Client: What surface does this nanobody cover on its target, a DUF7674 domain-containing protein from Curtobacterium?

The target is: MTPNKWGEQFVAKHPEYKHLLDDPVNWDDNQDLMEHLFLGDIVIQISAAYRLDPTDARIQKTLDDLEIDYASGEEWLQNAIAVSFVESLGRRSPIVGLLGPELRQVAREMLHVK

The starting binder is: QLQLVESGGGLVQAGGSLRLSCTASGSPANWGWFRQGPGKEREFVAYILVVSGGTYYADSVKGRFTISRDNAKNTLYLQMNSLKSEDTAVYYCAAKSVENPYGHVWGKGTRVTVSS

Predicted starting complex, target first:
């Protein structure tokens, strides 16, 4: 699966991120999605959503699908989710406490959380 | 609200170096550099994910340009080495913050002209 295909499928399931595919910041000169920047932008958006309403169901839906995509994904996707989503949350983010088992283990390794 | 001011542009000879600065009034989370050459669309140059420290570069500038930041001055830098005429553009700083997750805030730009 390519970054372009993955990003399109992810936004189809999570339409609140559609505007990120319309942002030229997230595309390289070859019209390939820059998955690291895209995932970094998702961190910003779900952090803002959490501050407004920690019970926003879209937060948990995002995390659940990133857990699935990490667990079943190719190496490039696993790496992007680890270093540009999980690590970008930061060790003190309350969202770390909402991560599923696979991403919680990544957070233990990369952010040194329990 | 987040505001960005670029500086450091100018005229430089091919093969030379230049350092751009972008000072933020606010708390940028992720920010980077973009450029628009004459008659071209705006294109990505370099970006930093502030929390992880990850840096990303367009292929056309890898090995020549370096993005960095100074947290104490709330300033982003772009060190441009081995400049080419193709690097001639208006360079823009752009950033996101938690306060504005639905698009980048853009600076007004600083012009770089590379002469042969």
């Amino acid at each position: 699966m390519t970054p372009n295909k993955w990003g399109e499928q992810f936004v189809a399931k999570h339409p609140e991120y559609k505007h990120l595919l319309d942002d030229p910041v997230n595309w390289d000169d070859n019209q390939d999605l820059m998955e690291h920047l895209f995932l970094g932008d998702i961190v910003i958006q779900i952090s803002a959503a959490y501050r407004l309403d920690p019970t926003d169901a879209r937060i948990q839906k995002t995390l659940d699908d990133l857990e699935i995509d990490y667990a079943s994904g190719e190496e490039w996707l696993q790496n992007a989710i680890a270093v540009s989503f999980v690590e970008s949350l930061g060790r003190r983010s309350p969202i770390v406490g909402l991560l599923g088992p696979e991403l919680r283990q990544v957070a233990r390794e990369m952010l040194h959380v329990k | 609200q987040l505001q960005l001011v670029e500086s450091g542009g100018g005229l430089v000879q091919a093969g030379g170096s230049l350092r751009l600065s972008c000072t933020a009034s606010g708390s940028p989370a992720n920010w980077g550099w973009f450029r628009q050459g004459p008659g071209k669309e705006r294109e990505f140059v370099a970006y930093i994910l502030v929390v992880s420290g990850g840096t990303y570069y367009a292929d056309s500038v890898k090995g020549r340009f370096t993005i960095s930041r100074d947290n104490a001055k709330n300033t982003l830098y772009l060190q441009m080495n081995s400049l080419k005429s193709e690097d001639t553009a208006v360079y823009y700083c752009a950033a996101k913050s938690v306060e504005n997750p639905y698009g980048h805030v853009w600076g007004k730009g600083t012009r770089v002209t590379v002469s042969s």

Consultant: It covers a mostly helical face, where the target's hydrophobic Val25, Met34, Leu37 and Ile44 lie among charged residues such as Asp41, Arg51 and Glu87. Numbering is sequential along each chain, with no antibody scheme. Every structure and binding effect here is computed rather than measured.

Client: What does the first round's mutation, p.Tyr102Leu in the binder's CDR3 loop, do?

Consultant: It is predicted to diminish binding. Leucine keeps tyrosine's contacts with target His19 and Gln45 and adds a backbone hydrogen bond to His19, but binder Trp106 loses target Val25. The aromatic ring may seat the loop better, and tyrosine stays.

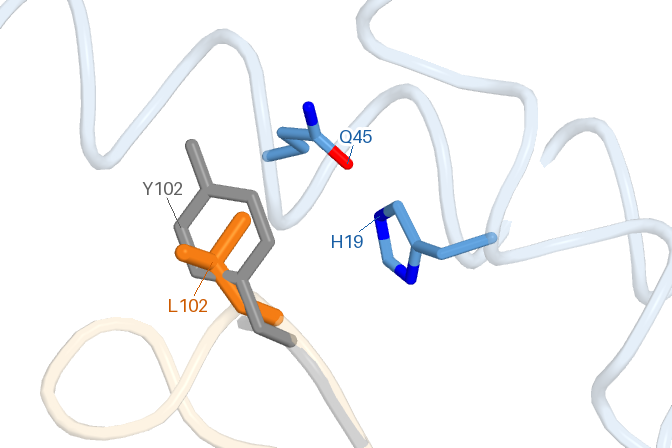
The p.Tyr102Leu site beside target His19 and Gln45, with the old side chain gray, the new one orange and target residues blue. Each close-up shows one of several predicted models, with close polar atoms joined by dashes; the text goes by what most predictions agree on, which may be fewer bonds.

Client: What about p.Leu49Phe with p.Pro101Val?

Consultant: The pair is predicted to boost binding. Phe49 keeps leucine's contacts with target Gly40 and Ser84 and reaches Leu37, plausibly because glycine leaves room for a broad ring. Val101 retains target Ile44 and Gln45 but loses Ala48. Binder Asn30 loses its hydrogen bond to target Gly40, and binder Tyr102 leaves Gln45. This round cannot divide the credit, and both mutations carry forward.

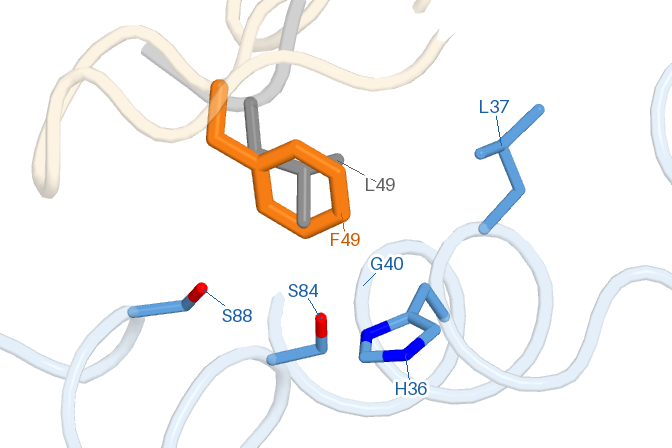
The p.Leu49Phe site with target His36, Leu37, Gly40, Ser84 and Ser88.

Client: And p.Val98Glu, in CDR3?

Consultant: It is predicted to boost binding. Valine only grazes target Ile44, Ala48 and Arg51, whereas glutamate rests against Ser47 and Arg51 and forms a salt bridge with the arginine. Pairing opposite charges probably explains the gain. Glu98 joins the best design so far.

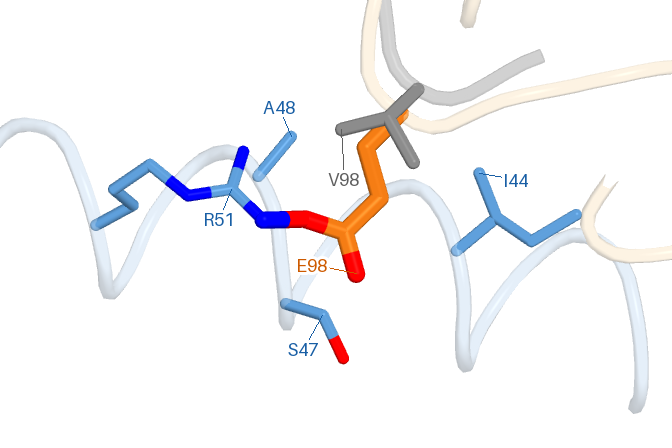
The p.Val98Glu site with target Ile44, Ser47, Ala48 and Arg51.

Client: How do p.Val101Asn and p.Gly103Asn fare together?

Consultant: They are predicted to diminish binding sharply and are dropped. Either residue at 101 only skims the target around Ile44 here, while Asn103 turns glycine's faint contact with target His19 into a hydrogen bond. The contacts don't explain the loss, though removing a flexible glycine might strain the loop.

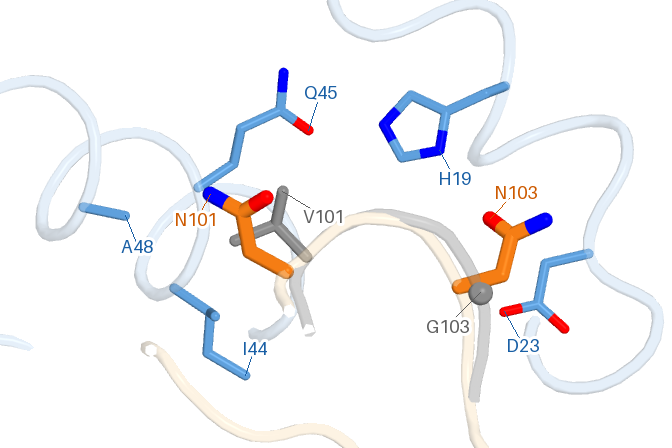
The p.Val101Asn and p.Gly103Asn sites with target His19, Asp23, Ile44, Gln45 and Ala48.

Client: What comes of p.Val51Ala with p.Ser97Thr?

Consultant: Predicted binding diminishes greatly, so neither is kept. The shorter alanine nearly loses valine's contact with target Ser88. Thr97, like serine, just brushes target Ile44, and binder Glu98 loses target Ser47. Lost packing, a shifted loop or both could be responsible.

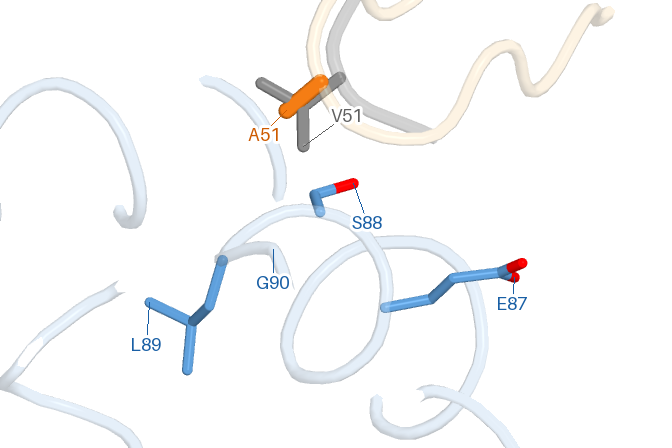
The p.Val51Ala site with target Glu87, Ser88, Leu89 and Gly90.

Client: And p.Ser97Val alone?

Consultant: It is predicted to diminish binding, so serine stays. Contact with target Ile44 remains marginal, but binder Lys96 loses its salt bridge to target Asp41, and binder Glu98 leaves target Ser47. Serine may matter by positioning its neighbors, which a branched side chain could disturb.

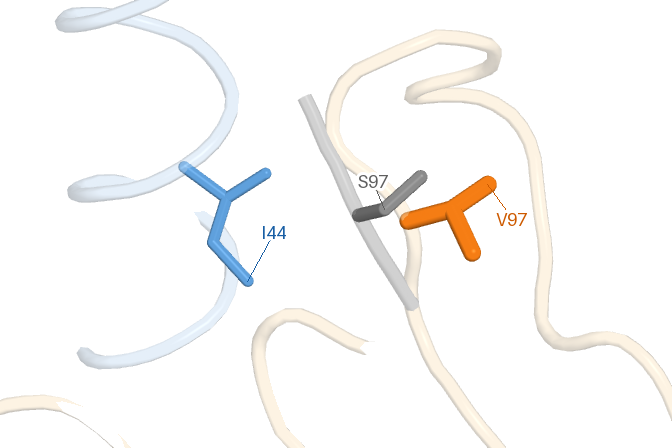
The p.Ser97Val site beside target Ile44.

Client: What happens with p.Phe49Ser and p.Glu98Leu?

Consultant: They are predicted to diminish binding severely, and both are discarded. They remove the ring lying against target Gly40 and Ser84 and the charge paired with target Arg51. The binder has no reliable modelled placement, so I cannot describe new contacts or apportion blame.

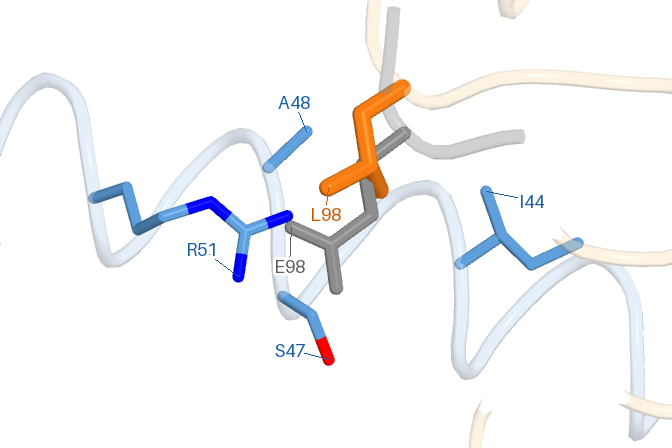
The p.Glu98Leu site with target Ile44, Ser47, Ala48 and Arg51.

Client: What if p.Val101Pro restores the original proline?

Consultant: The reversal is predicted to diminish binding. Proline meets target Gln45 more firmly than valine does, binder Tyr102 regains Gln45, and binder Phe49 reaches target His36. Those additions don't explain the result, but the comparison favors valine in this background, and it stays.

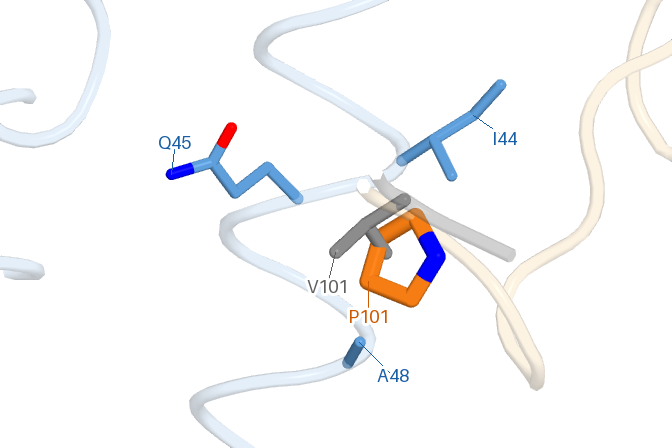
The p.Val101Pro site with target Ile44, Gln45 and Ala48.

Client: How about p.Tyr56Phe, just after CDR2?

Consultant: This mutation is predicted to boost binding. The ring still lies against target His36 and Leu37, while the hydrogen bonds to target His36 and Ser84 disappear. Perhaps those bonds do not repay the cost of stripping water from tyrosine's hydroxyl. Phe56 enters the best design so far.

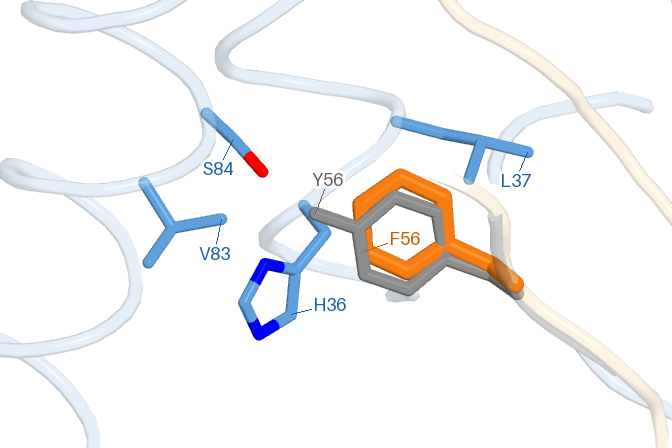
The p.Tyr56Phe site with target His36, Leu37, Val83 and Ser84.

Client: And p.Tyr47Phe with p.Ser97Asp?

Consultant: Together they are predicted to diminish binding greatly and are set aside. Phe47 keeps tyrosine's contact with target Leu37, but Asp97 loses even serine's light touch on target Ile44. Binder Asn30 regains its Gly40 bond, while binder Phe56 loses Leu37, Lys96 its Asp41 salt bridge, and Glu98 its Ser47 contact. The resemblance to p.Ser97Val casts suspicion on aspartate without isolating it.

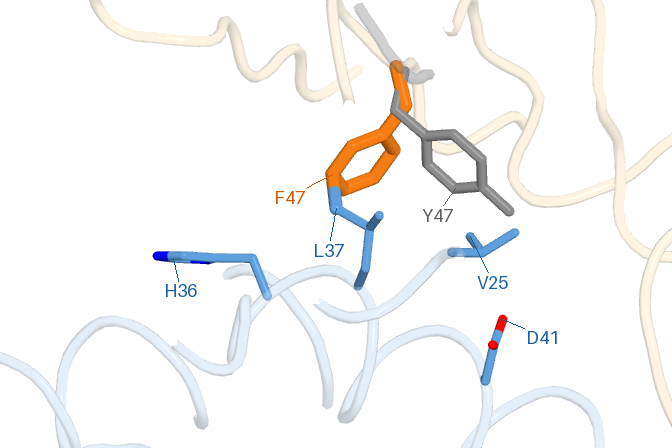
The p.Tyr47Phe site with target Val25, His36, Leu37 and Asp41.

Client: What does p.Phe56Gln do?

Consultant: It is predicted to diminish binding. Glutamine still contacts target His36 and Leu37, and binder Phe49 gains His36, though binder Glu98 loses target Ser47. A flexible polar amide probably covers this patch less well than a nonpolar ring, so phenylalanine remains.

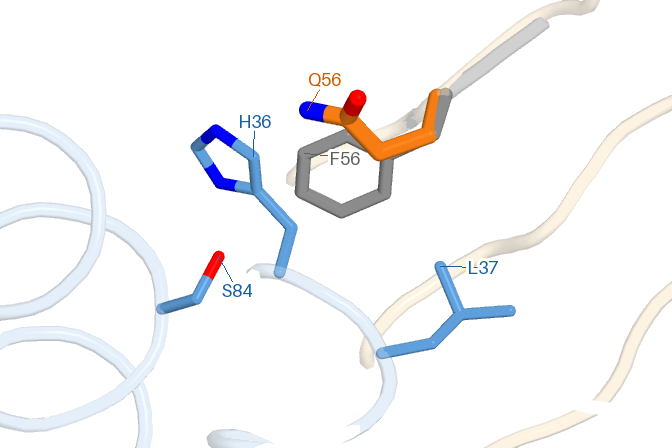
The p.Phe56Gln site with target His36, Leu37 and Ser84.

Client: What of p.Lys96Ile plus p.Tyr102Arg?

Consultant: Predicted binding diminishes, and neither carries forward. Isoleucine touches target Asp41 but loses lysine's salt bridge and its contact with target Ile44. Arg102 scarcely reaches target His19, where tyrosine rests. Gains elsewhere, including a backbone hydrogen bond from binder Val101 to His19, apparently fail to compensate.

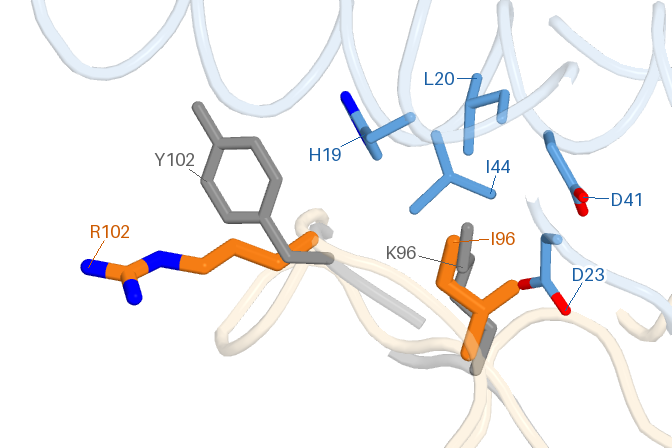
The p.Lys96Ile and p.Tyr102Arg sites with target His19, Leu20, Asp23, Asp41 and Ile44.

Client: How does the round with p.Phe49Asn and p.Val51Trp go?

Consultant: These are predicted to diminish binding steeply and are rejected. Residue 49 moves from target Gly40 and Ser84 to Ser88, while residue 51 leaves Ser88 for target Val43. Binder Phe56, Glu98 and Val101 lose target Leu37, Ser47 and Ile44, respectively. Relocating the aromatic bulk seems to unsettle the wider interface.

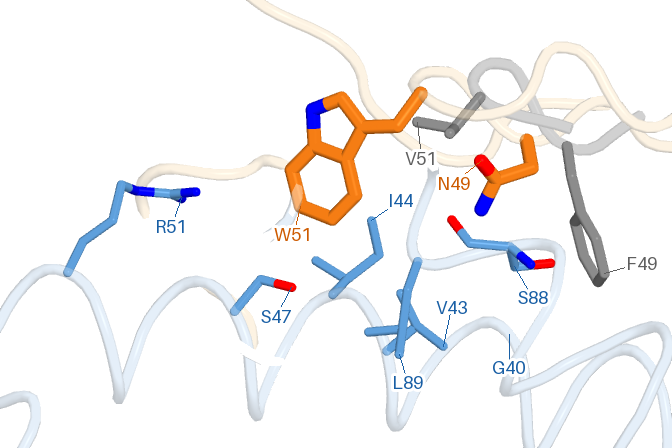
The p.Phe49Asn and p.Val51Trp sites with target residues including Gly40, Val43, Ile44 and Ser88.

Client: And p.Ser52Tyr with p.Tyr102Asn?

Consultant: The combination is predicted to diminish binding greatly, so it is dropped. Tyr52 keeps serine's contact with target Glu87, adds Val83 and Ser88, and hydrogen-bonds to Ser84. Asn102 largely gives up tyrosine's contact with target His19. Either bulk at 52 or the missing ring at 102 could outweigh the extra contacts.

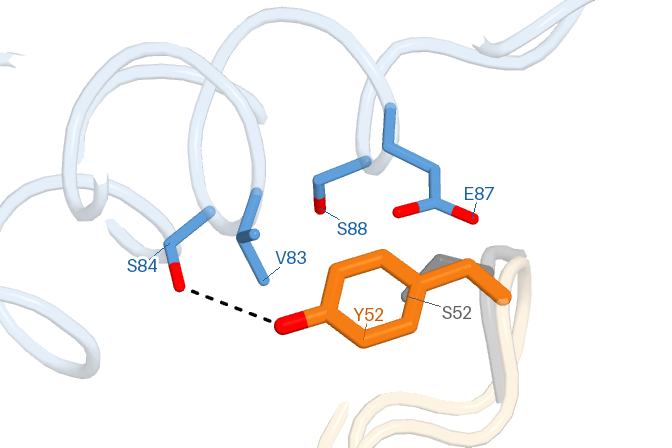
The p.Ser52Tyr site with target Val83, Ser84, Glu87 and Ser88.

Client: What about p.Ser52Leu by itself, at that CDR2 position?

Consultant: It is predicted to diminish binding sharply. Leucine touches target Glu87 as serine does, but binder Phe56 trades target Leu37 for Val83, Phe49 gains target Ser88, and Glu98 loses target Ser47. The larger side chain may push the binder out of register. Serine stays.

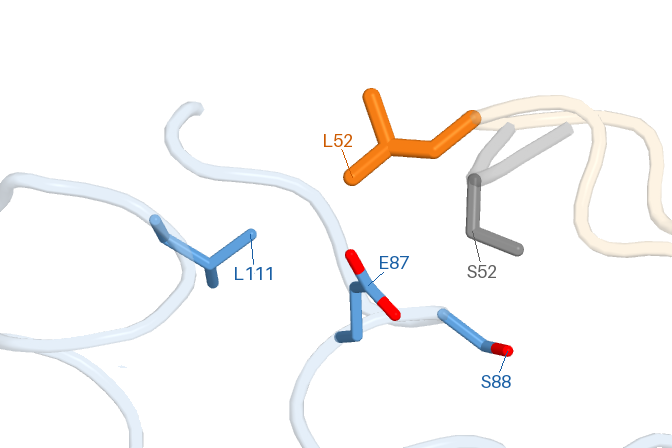
The p.Ser52Leu site with target Glu87, Ser88 and Leu111.

Client: And p.Ser52Asp?

Consultant: Again, predicted binding diminishes greatly, and serine is retained. Aspartate keeps the contact with target Glu87 but brings negative charges together. Repulsion probably contributes, although the leucine result suggests a broader need for something small as well as neutral.

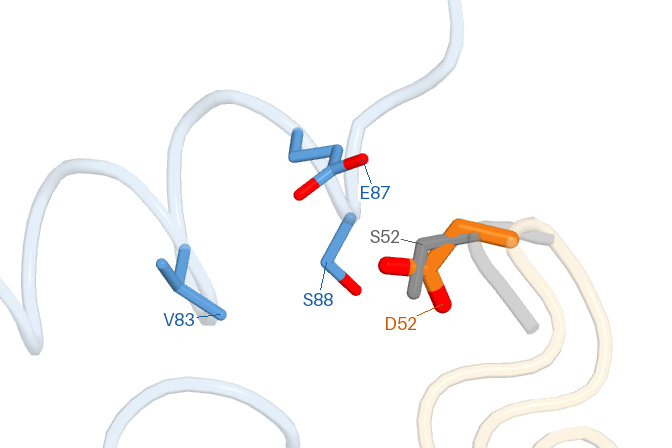
The p.Ser52Asp site with target Val83, Glu87 and Ser88.

Client: What does p.Val101Leu change?

Consultant: It is predicted to leave binding about the same. Leucine keeps valine's contacts with target Ile44 and Gln45 and adds Ala48, which binder Glu98 also reaches. The site seems to tolerate a larger aliphatic group without rewarding it, so valine remains.

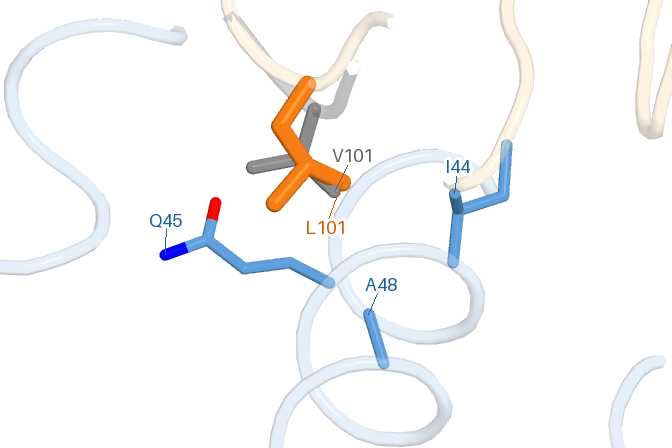
The p.Val101Leu site with target Ile44, Gln45 and Ala48.

Client: How about p.Val101Asp with p.Tyr102His?

Consultant: They are predicted to diminish binding severely and are not kept. Asp101 leaves target Ile44 and Gln45 and only grazes His19, while His102 has no stable contact in place of tyrosine's with His19. Binder Lys96 also loses its salt bridge to target Asp41. A charge may suit the Ile44 patch poorly, but the two effects are not separated.

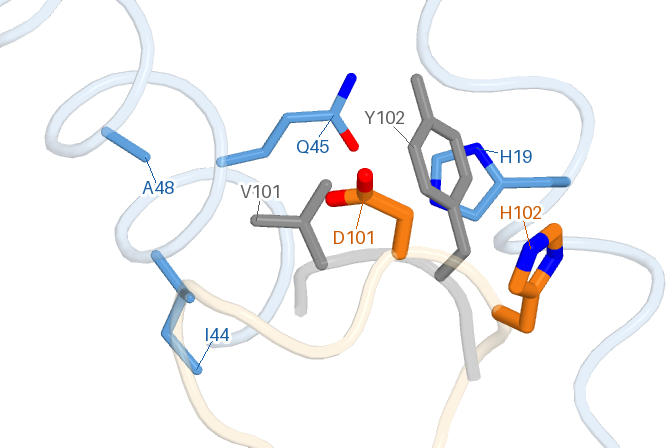
The p.Val101Asp and p.Tyr102His sites with target His19, Ile44, Gln45 and Ala48.

Client: What does p.Tyr102Leu do in the best design so far?

Consultant: As in the starting binder, it is predicted to diminish binding. Tyrosine's packing against target His19 gives way to a backbone hydrogen bond, and binder Val101 loses target Ile44. That bond seems a poor substitute for the ring, so tyrosine stays.

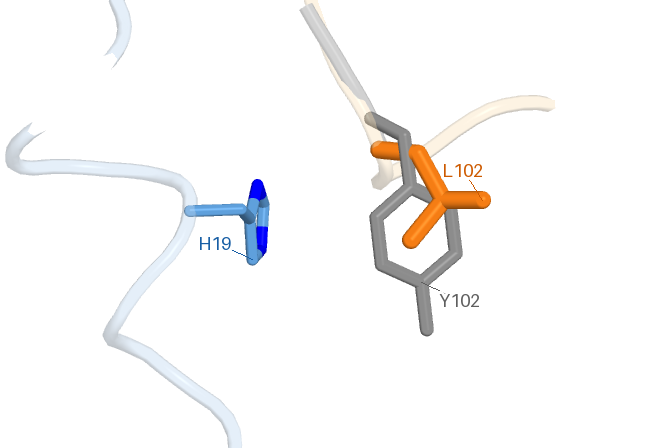
The p.Tyr102Leu site beside target His19.

Client: Which design is best overall?

Consultant: The one carrying p.Leu49Phe, p.Tyr56Phe, p.Val98Glu and p.Pro101Val. Together they are predicted to boost binding greatly over the start, with a confidently modelled interface.

Its sequence is: QLQLVESGGGLVQAGGSLRLSCTASGSPANWGWFRQGPGKEREFVAYIFVVSGGTFYADSVKGRFTISRDNAKNTLYLQMNSLKSEDTAVYYCAAKSEENVYGHVWGKGTRVTVSS

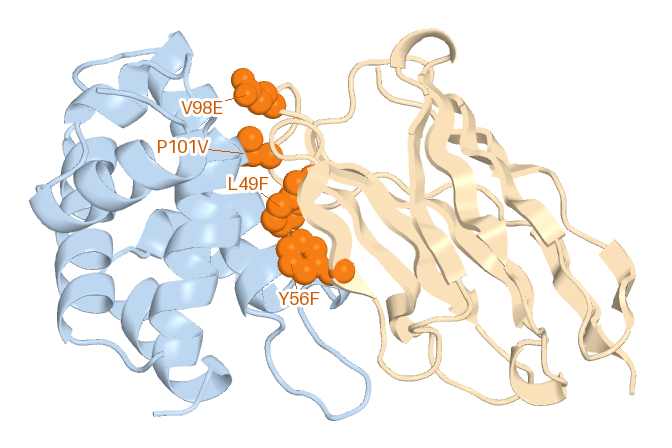
The whole final complex, with the target pale blue, the binder pale orange and side chains that differ from the start as orange spheres.

Client: So what does this target want from a binder?

Consultant: The predictions favor nonpolar rings at binder position 56, against target His36 and Leu37, and probably at 49, over target Gly40 and Ser84, although 49 is never changed alone. They favor complementary charges, with binder Glu98 facing target Arg51 and, on less direct evidence, binder Lys96 facing target Asp41. Valine or leucine at binder 101 suits target Ile44 and Gln45, and tyrosine at 102 suits target His19.

They also favor keeping the binder's small serines at 52 and 97 and, more tentatively, Val51 against target Ser88. They argue against bulk or negative charge at 52, branching at 97, glutamine at 56, and proline or possibly polar residues at 101. An added contact or hydrogen bond is not enough to boost predicted binding, especially when existing packing or a salt bridge is lost with it.